Side chains at the interface of a minibinder and a cyanobacterial protein

The surface this binder covers has two parts: a helical stretch where leucine and isoleucine lie among threonines and other polar residues, and a loop bearing phenylalanine, lysine and leucine. It belongs to a putative restriction endonuclease domain-containing protein from Cyanobacteriota.

Target sequence: MTAILPIAQQTEPFYPSADGEPVAETYDHLYCLLTTLEVLRQYLASRQATVLGNQFLYYAQGFPKLRVAPDVMVIFDVPPGGRDNYKIWVEGQVPTVIFEMTSPGTKDTDQILKKTLYEQLGVQEYWLFDPKGEWIEEKLRGYRLRGESYELIGERCSEPLELRLQVEEKLIGFYRQDTGEKLLLPDELAQALRQEVIARQQAEERAEQERQRTEQERQRAEQAELEVQQLREKLRSLGVDPNTI

Starting binder, 63 residues: SKSLQRLVKYAKDQGVGEIADAFVRDNGLEEALANTDDEYNDEVMQEYYKMYLRYLKMLFAAQ

Predicted starting complex, target first:
Amino acid sequence: MTAILPIAQQTEPFYPSADGEPVAETYDHLYCLLTTLEVLRQYLASRQATVLGNQFLYYAQGFPKLRVAPDVMVIFDVPPGGRDNYKIWVEGQVPTVIFEMTSPGTKDTDQILKKTLYEQLGVQEYWLFDPKGEWIEEKLRGYRLRGESYELIGERCSEPLELRLQVEEKLIGFYRQDTGEKLLLPDELAQALRQEVIARQQAEERAEQERQRTEQERQRAEQAELEVQQLREKLRSLGVDPNTI
Amino acid sequence: SKSLQRLVKYAKDQGVGEIADAFVRDNGLEEALANTDDEYNDEVMQEYYKMYLRYLKMLFAAQ
């Protein structure tokens, strides 16, 4: 008598969040990754979305070795907040937009295979940024999925993000399509706050100075009226009608 | 195919050489893998990779 195990009862392998391999990146790569991650995190904070940086993306259930770690990935229609890793079949959503920050160590084979993988997974937009311009002359290149194939983006706008992208030295600048407003970098936000605090303090100082000046004018007017009144009374005590002079 | 050899090497470097070997066997690609009369070509490697990704989907669906 042969025992048959149910096929539907399966155990998953372990899916690590780190592989113990050293990761070495340039300052320019790391800084662009960090600013892009945080800018987009802030922009999407009120949305059913998450923005993940340099974390494993598992795209093949049952195959934990088949993974990539996109520099920045934006996933819509999932609960907000972080993950230790991202499994497409658990979350039910493919990343919508992926950014890769190229570096001198990036191999051409890896680039071709990643582009093909993201295309086949259905990632709507794939952006490549080269902060130094050493591998991509125009520094920023984007692909958008049309049907089953990626097409090169001519105008640097992201459809799912509703943002215009612009090369700003060694960073990507993000601008709202609807207002043209720049999504500020963390340093720019801190500076804007400091300037607002200073402006408010200066406005309060000017308002206090004006209140003091108005009170001084009121007191001077009141004193002048008292002096006139005293002069008129003194004239009357001398028998002079103050209205005849 | 030097392009297919490059893809198989990439899979071995990822630690999934056994899956790549099964892909080659199950799709009858042994002669293509052994033949080195061609030059490496990005588009040919991309097409083999698409085949490989479809193979992975089939393998999961058969579970």

Every structure and binding outcome here is predicted from a modeled interface, not measured. Each round makes substitutions in the binder, starting from the best design so far, and is judged against that design.

Problem 1. How does p.Gln14Lys/p.Phe60Val, in helices 1 and 4, compare with the start?

Solution. It comes out far behind in the prediction. Gln14 grazes target Lys65, Leu66 and Arg67, and Phe60 rests on target Gln61. The variant cannot be placed reliably on the target, and this round alone cannot say which substitution is responsible.

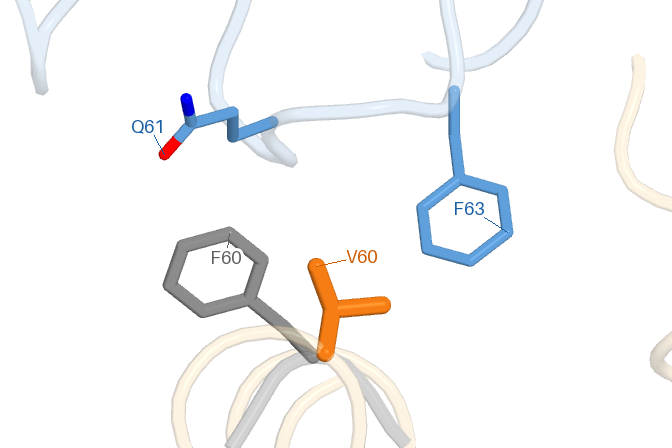
Binder p.Phe60Val overlaid on the earlier pose near target Gln61 and Phe63, with the old side chain gray, the new one orange and target residues blue. In every panel, a dashed line is a polar contact in that particular model; a bond that most other predictions lack is treated as absent in the text.

Problem 2. What follows from p.Gln46Phe, in helix 4?

Solution. The prediction puts it far behind. Gln46 lies against target Thr116 and hydrogen-bonds to it, whereas the variant has no dependable binding position. Phenylalanine cannot replace that bond, and its ring may be too bulky here.

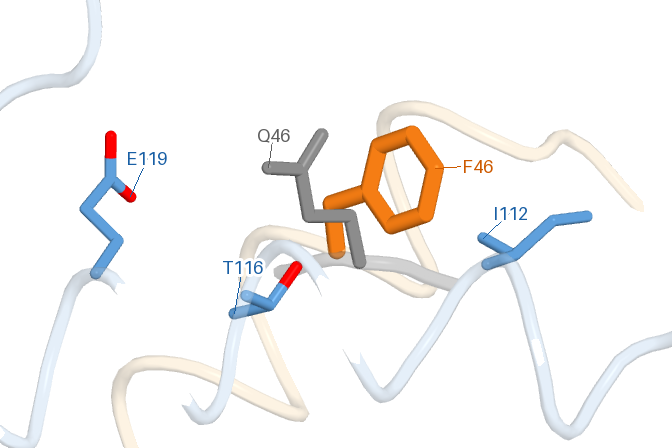
Binder p.Gln46Phe with target Ile112, Thr116 and Glu119.

Problem 3. How does p.Arg6Ser/p.Gln63Met fare, changing helix 1 and the chain's end?

Solution. This pair comes out far behind, with no trustworthy modeled placement. Beforehand, Arg6 hydrogen-bonds to target Thr109, while Gln63 only brushes target Ile7 and Gln10. Serine is probably too short to preserve the bond, though the two effects cannot be separated.

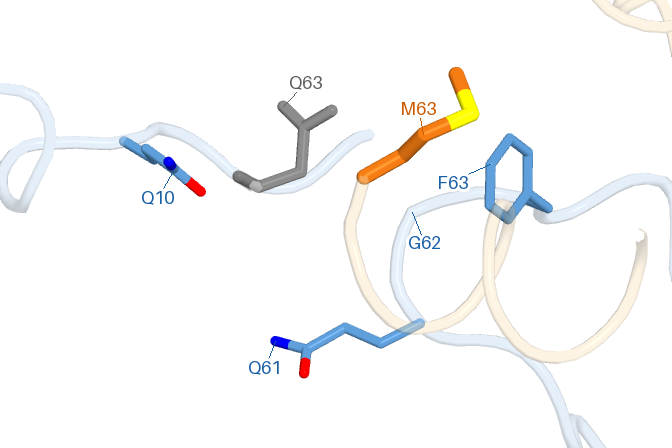
Binder p.Gln63Met overlaid on the earlier pose, with target Gln10, Gln61, Gly62 and Phe63.

Problem 4. What happens with p.Asp42Tyr/p.Phe60Gln, both in helix 4?

Solution. The variant comes out ahead in the prediction and becomes the best design so far. Tyr42 sits against target Ile112 as aspartate does, and its ring plausibly suits that nonpolar neighbor better than a charge. Where Phe60 leans on target Gln61, Gln60 hydrogen-bonds to that residue's backbone and contacts target Ala60 and Phe63. Either substitution could supply the gain, and both carry forward.

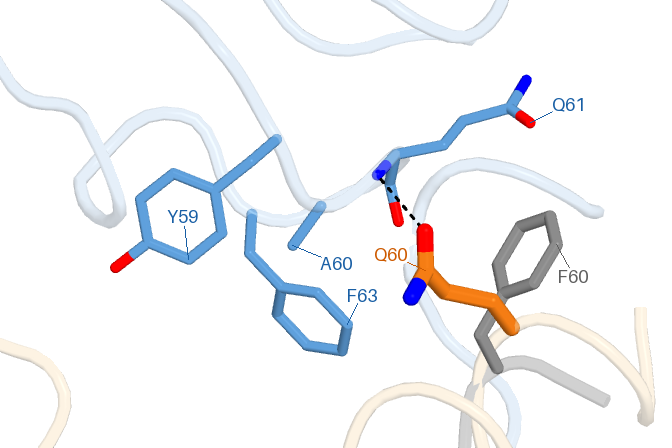
Binder p.Phe60Gln with target Tyr59, Ala60, Gln61 and Phe63.

Problem 5. Where does p.Asp13Glu, in helix 1, leave the design?

Solution. It comes out about level and is not kept. Neither acid makes lasting contact with the target, so a longer side chain with the same charge presumably changes little.

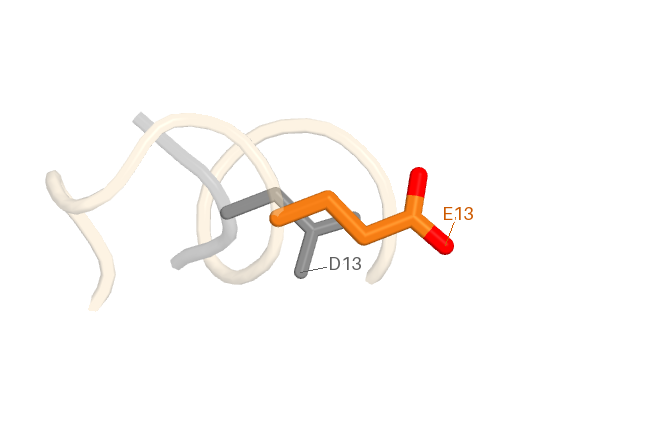
Binder p.Asp13Glu, with no target residue close enough to draw.

Problem 6. What is the effect of p.Lys50Gln, in helix 4?

Solution. In the prediction, it falls far behind. Lys50 lies along target Thr116 and Gln120, but Gln50 retains only Thr116. Binder Gln46 gains packing against that threonine, while binder Tyr10, Met45 and Leu59 lose theirs against target Asp110, Leu113 and Phe63, respectively. Lysine's reach may matter. So may its charge, although its salt bridge to target Glu119 in the starting model is absent from the best design so far.

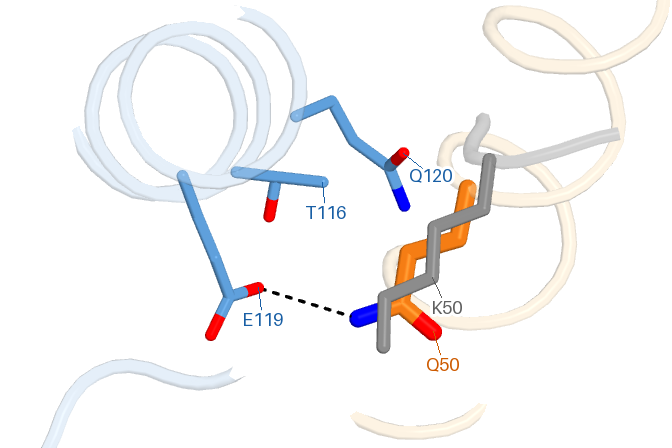
Binder p.Lys50Gln with target Thr116, Glu119 and Gln120.

Problem 7. How does p.Gln60Val, late in helix 4, compare?

Solution. Valine comes out ahead in the prediction and joins Tyr42 in the best design so far. It gives up the hydrogen bond to the backbone of target Gln61 but stays against target Ala60 and Phe63, and binder Ile19 gains contact with target Leu66. A compact nonpolar group seems to suit this patch well enough to outweigh the lost bond.

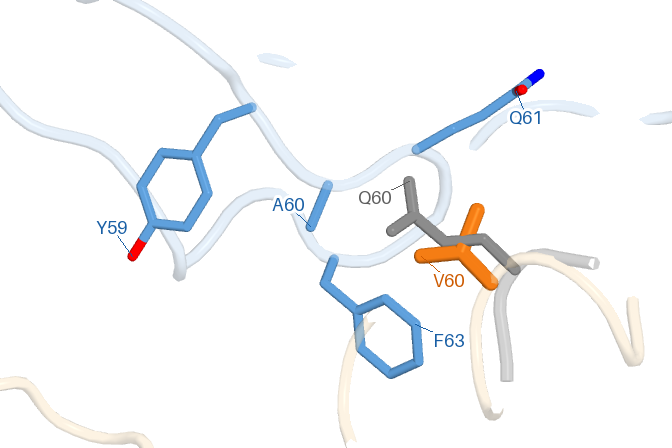
Binder p.Gln60Val with target Tyr59, Ala60, Gln61 and Phe63.

Problem 8. What does p.Leu56Ile do in helix 4?

Solution. It comes out far behind. Leu56 meets target Leu66, whereas Ile56 has no stable partner on the target. The binder shifts, losing the hydrogen bond from its Arg6 to target Thr109, along with packing of its Leu7 on target Leu113 and its Tyr10 on Thr109. Isoleucine is similarly nonpolar but branches nearer the backbone, so shape is the likely cause.

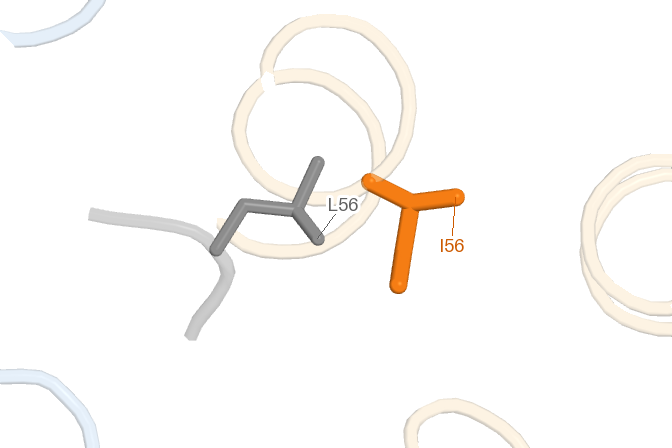
Binder p.Leu56Ile, with the old binder overlaid on the new pose and no target residue near enough to draw.

Problem 9. What about p.Tyr42Asp/p.Leu56Ile, both in helix 4?

Solution. The combination lands far behind in the prediction. Tyr42 and Leu56 contact target Ile112 and Leu66, respectively, and without them no convincing complex emerges. Ile56 is already costly alone, so the share due to Asp42 is unclear.

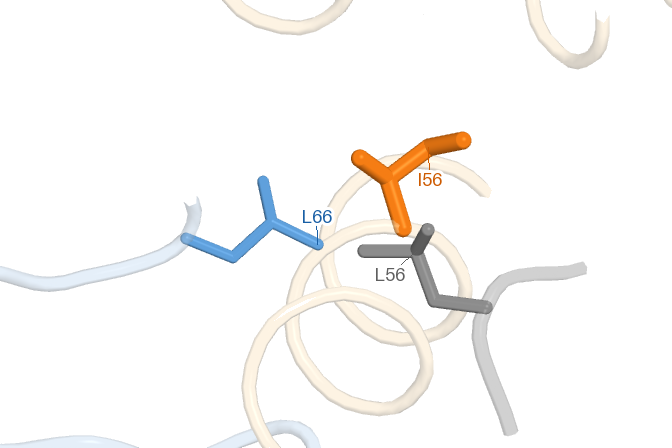
Binder p.Leu56Ile overlaid on the earlier pose, with target Leu66.

Problem 10. How does p.Gln14Lys, in helix 1, fare by itself?

Solution. It comes out far behind. Gln14 only skims target Lys65, yet the lysine variant has no reliable placement. So light a contact explains little, though repulsion between the two lysines is plausible. Since valine is favorable at binder position 60 in round 7, Lys14 is the likelier cause of the result in round 1.

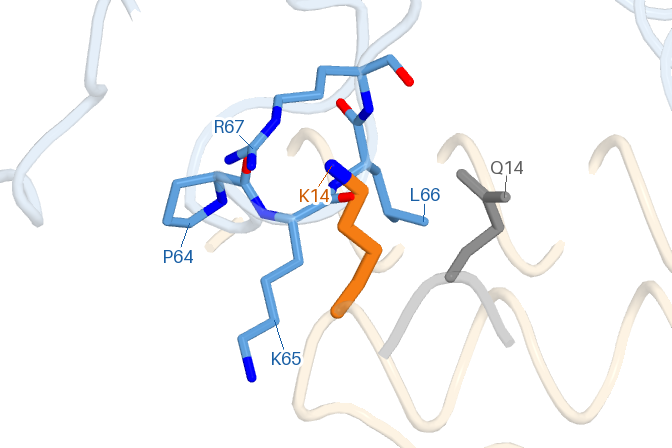
Binder p.Gln14Lys overlaid on the earlier pose, with target Pro64, Lys65, Leu66 and Arg67.

Problem 11. What results from p.Lys57Arg, in helix 4?

Solution. The prediction is roughly a tie, and Lys57 stays. Both side chains are positive and only just reach target Gln120, which probably leaves the interface much as it is.

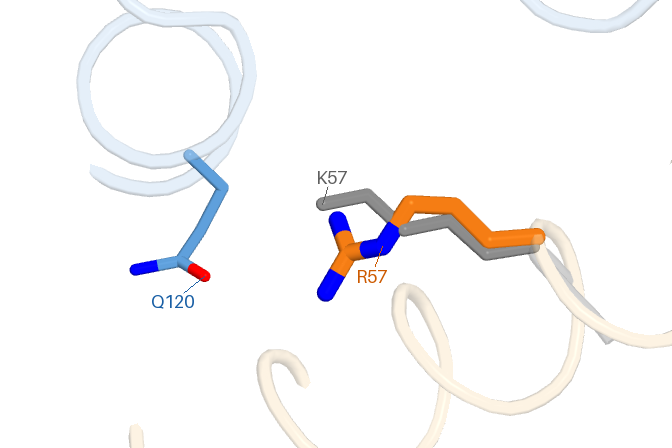
Binder p.Lys57Arg with target Gln120.

Problem 12. Where does p.Tyr10Leu/p.Gln63Leu, in helix 1 and at the chain's end, place?

Solution. Far behind is where the prediction puts it. Tyr10 covers target Thr109, Asp110 and Leu113 and hydrogen-bonds to Asp110, while Leu10 merely grazes Thr109 and Leu113. Gln63 bonds to the backbone of target Gln61, while Leu63 holds no lasting contact. The binder moves, and its Leu7, Ile19 and Met45 part from target Leu113, Leu66 and Thr109, respectively. Both substitutions remove hydrogen-bonding groups, so both may contribute.

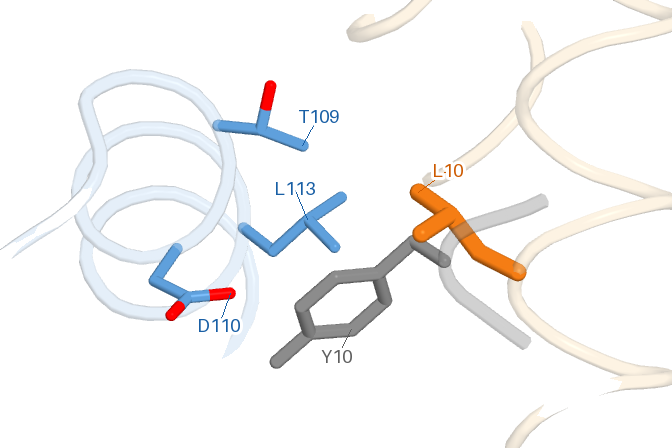
Binder p.Tyr10Leu with target Thr109, Asp110 and Leu113.

Problem 13. And how does p.Tyr10Leu do alone?

Solution. It comes out behind, though by less than the pair. Leucine again trades tyrosine's broad contact and its bond to target Asp110 for a light touch on target Thr109 and Leu113. Binder Leu7, Ile19 and Met45 lose their respective contacts with target Leu113, Leu66 and Ile112. A ring tipped with a hydroxyl appears to suit this partly polar patch, and the milder setback suggests that Leu63 adds a cost in round 12.

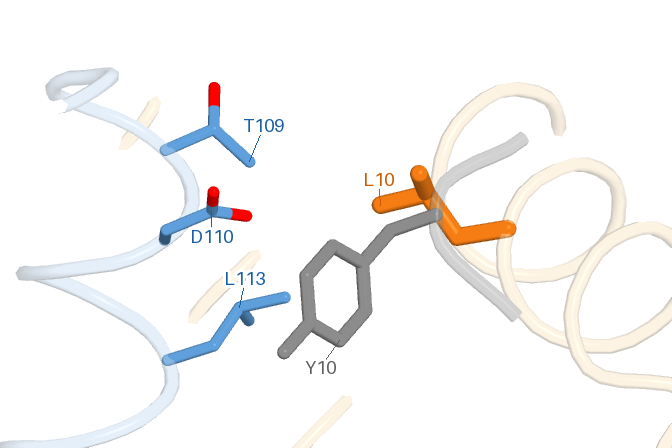
Binder p.Tyr10Leu beside target Thr109, Asp110 and Leu113.

Problem 14. What comes of p.Gly15Leu/p.Gln63Arg, both at loop positions?

Solution. The design comes out far behind in the prediction. Leu15 presses against target Lys65, which glycine hardly reaches. Arg63 exchanges glutamine's bond to the backbone of target Gln61 for a salt bridge with target Glu12 and packing against target Gln61 and Gly62. However, binder Leu7 leaves target Leu113, and binder Tyr10 leaves target Thr109. These losses may outweigh the gains, or replacing glycine may strain the loop, but neither substitution is tested alone.

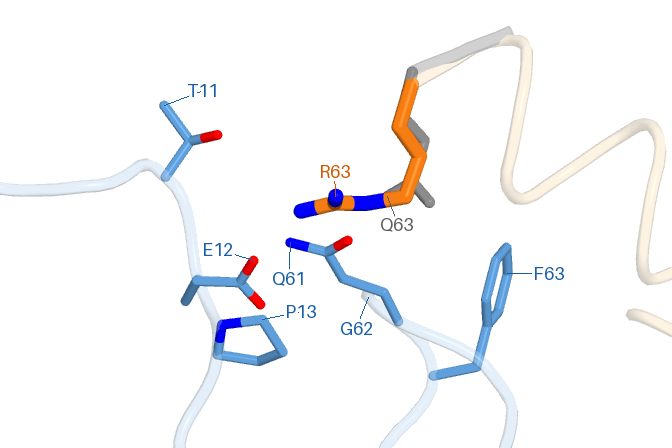
Binder p.Gln63Arg with target residues including Glu12, Gln61, Gly62 and Phe63.

Problem 15. How does the design respond to p.Leu53Val, in helix 4?

Solution. It ends up far behind. Leu53 spans target Leu117 and Gln120, but the shorter valine reaches only Gln120. Binder Lys57 gains a hydrogen bond to that glutamine's backbone, while binder Arg6 loses its bond to target Thr109. The new bond apparently cannot make up for this loss and the missing nonpolar contact.

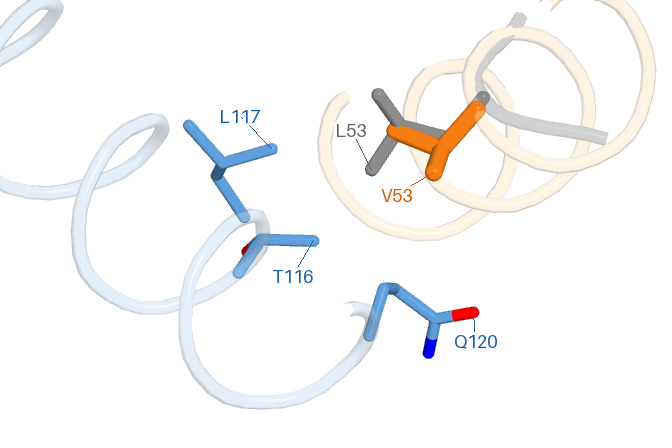
Binder p.Leu53Val with target Thr116, Leu117 and Gln120.

Problem 16. What is predicted for p.Arg6Lys, in helix 1?

Solution. Lysine comes out far behind. Arg6 hydrogen-bonds to target Thr109, whereas Lys6 makes no sustained contact. The binder settles differently, and its Tyr42 and Met45 come away from target Ile112. Because the charge is unchanged, arginine's reach and hydrogen-bonding geometry probably matter, which also fits the serine variant in round 3.

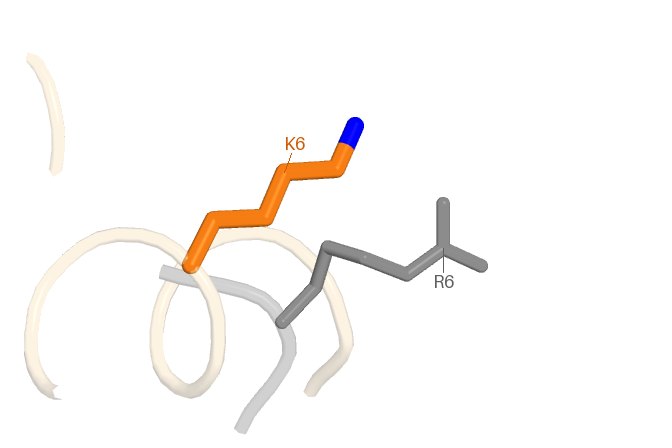
Binder p.Arg6Lys, with the old binder overlaid on the new pose and no target residue near enough to draw.

The best design overall is that of round 7. It differs from the start by p.Asp42Tyr/p.Phe60Val and comes out far ahead of it in the prediction, with a confidently modeled interface.

Final sequence: SKSLQRLVKYAKDQGVGEIADAFVRDNGLEEALANTDDEYNYEVMQEYYKMYLRYLKMLVAAQ

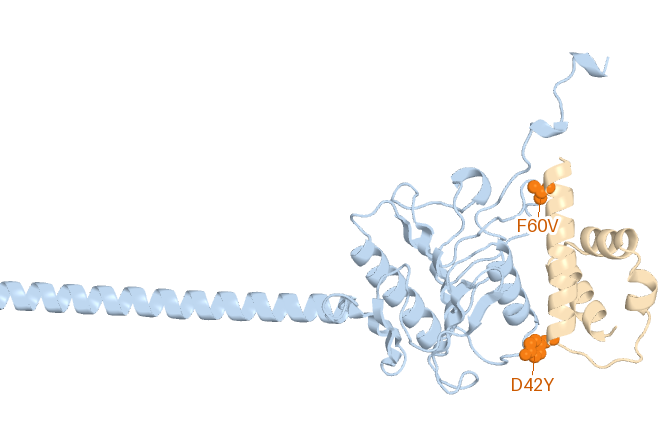
The whole final complex, with the target pale blue, the binder pale orange and the side chains that differ from the start as orange spheres.

Against the target's helical stretch, the predictions favor side chains with reach and matching polarity: binder Arg6 bonding to target Thr109, binder Tyr10 to target Asp110, and binder Gln46 to target Thr116. They also favor the long binder Lys50 across target Thr116 and Gln120, and binder Leu53 reaching target Leu117. Binder Leu7, Tyr42, Met45 and Tyr49 cover the nonpolar patch around target Ile112 and Leu113, although none is varied alone.

At the target's loop, the predictions favor nonpolar side chains of a particular shape: binder Leu56 against target Leu66, and compact Val60 against target Ala60 and Phe63. Binder Val16, Ile19 and Leu59 add packing in the model, and binder Gln63 adds a bond to the target backbone.

Conservative swaps at binder positions 13 and 57 make little predicted difference. The predictions disfavor lysine at binder position 14, phenylalanine at 46, leucine at 10 and glutamine at 50. Where fit appears tight, they disfavor even close relatives: lysine at 6, valine at 53 and isoleucine at 56.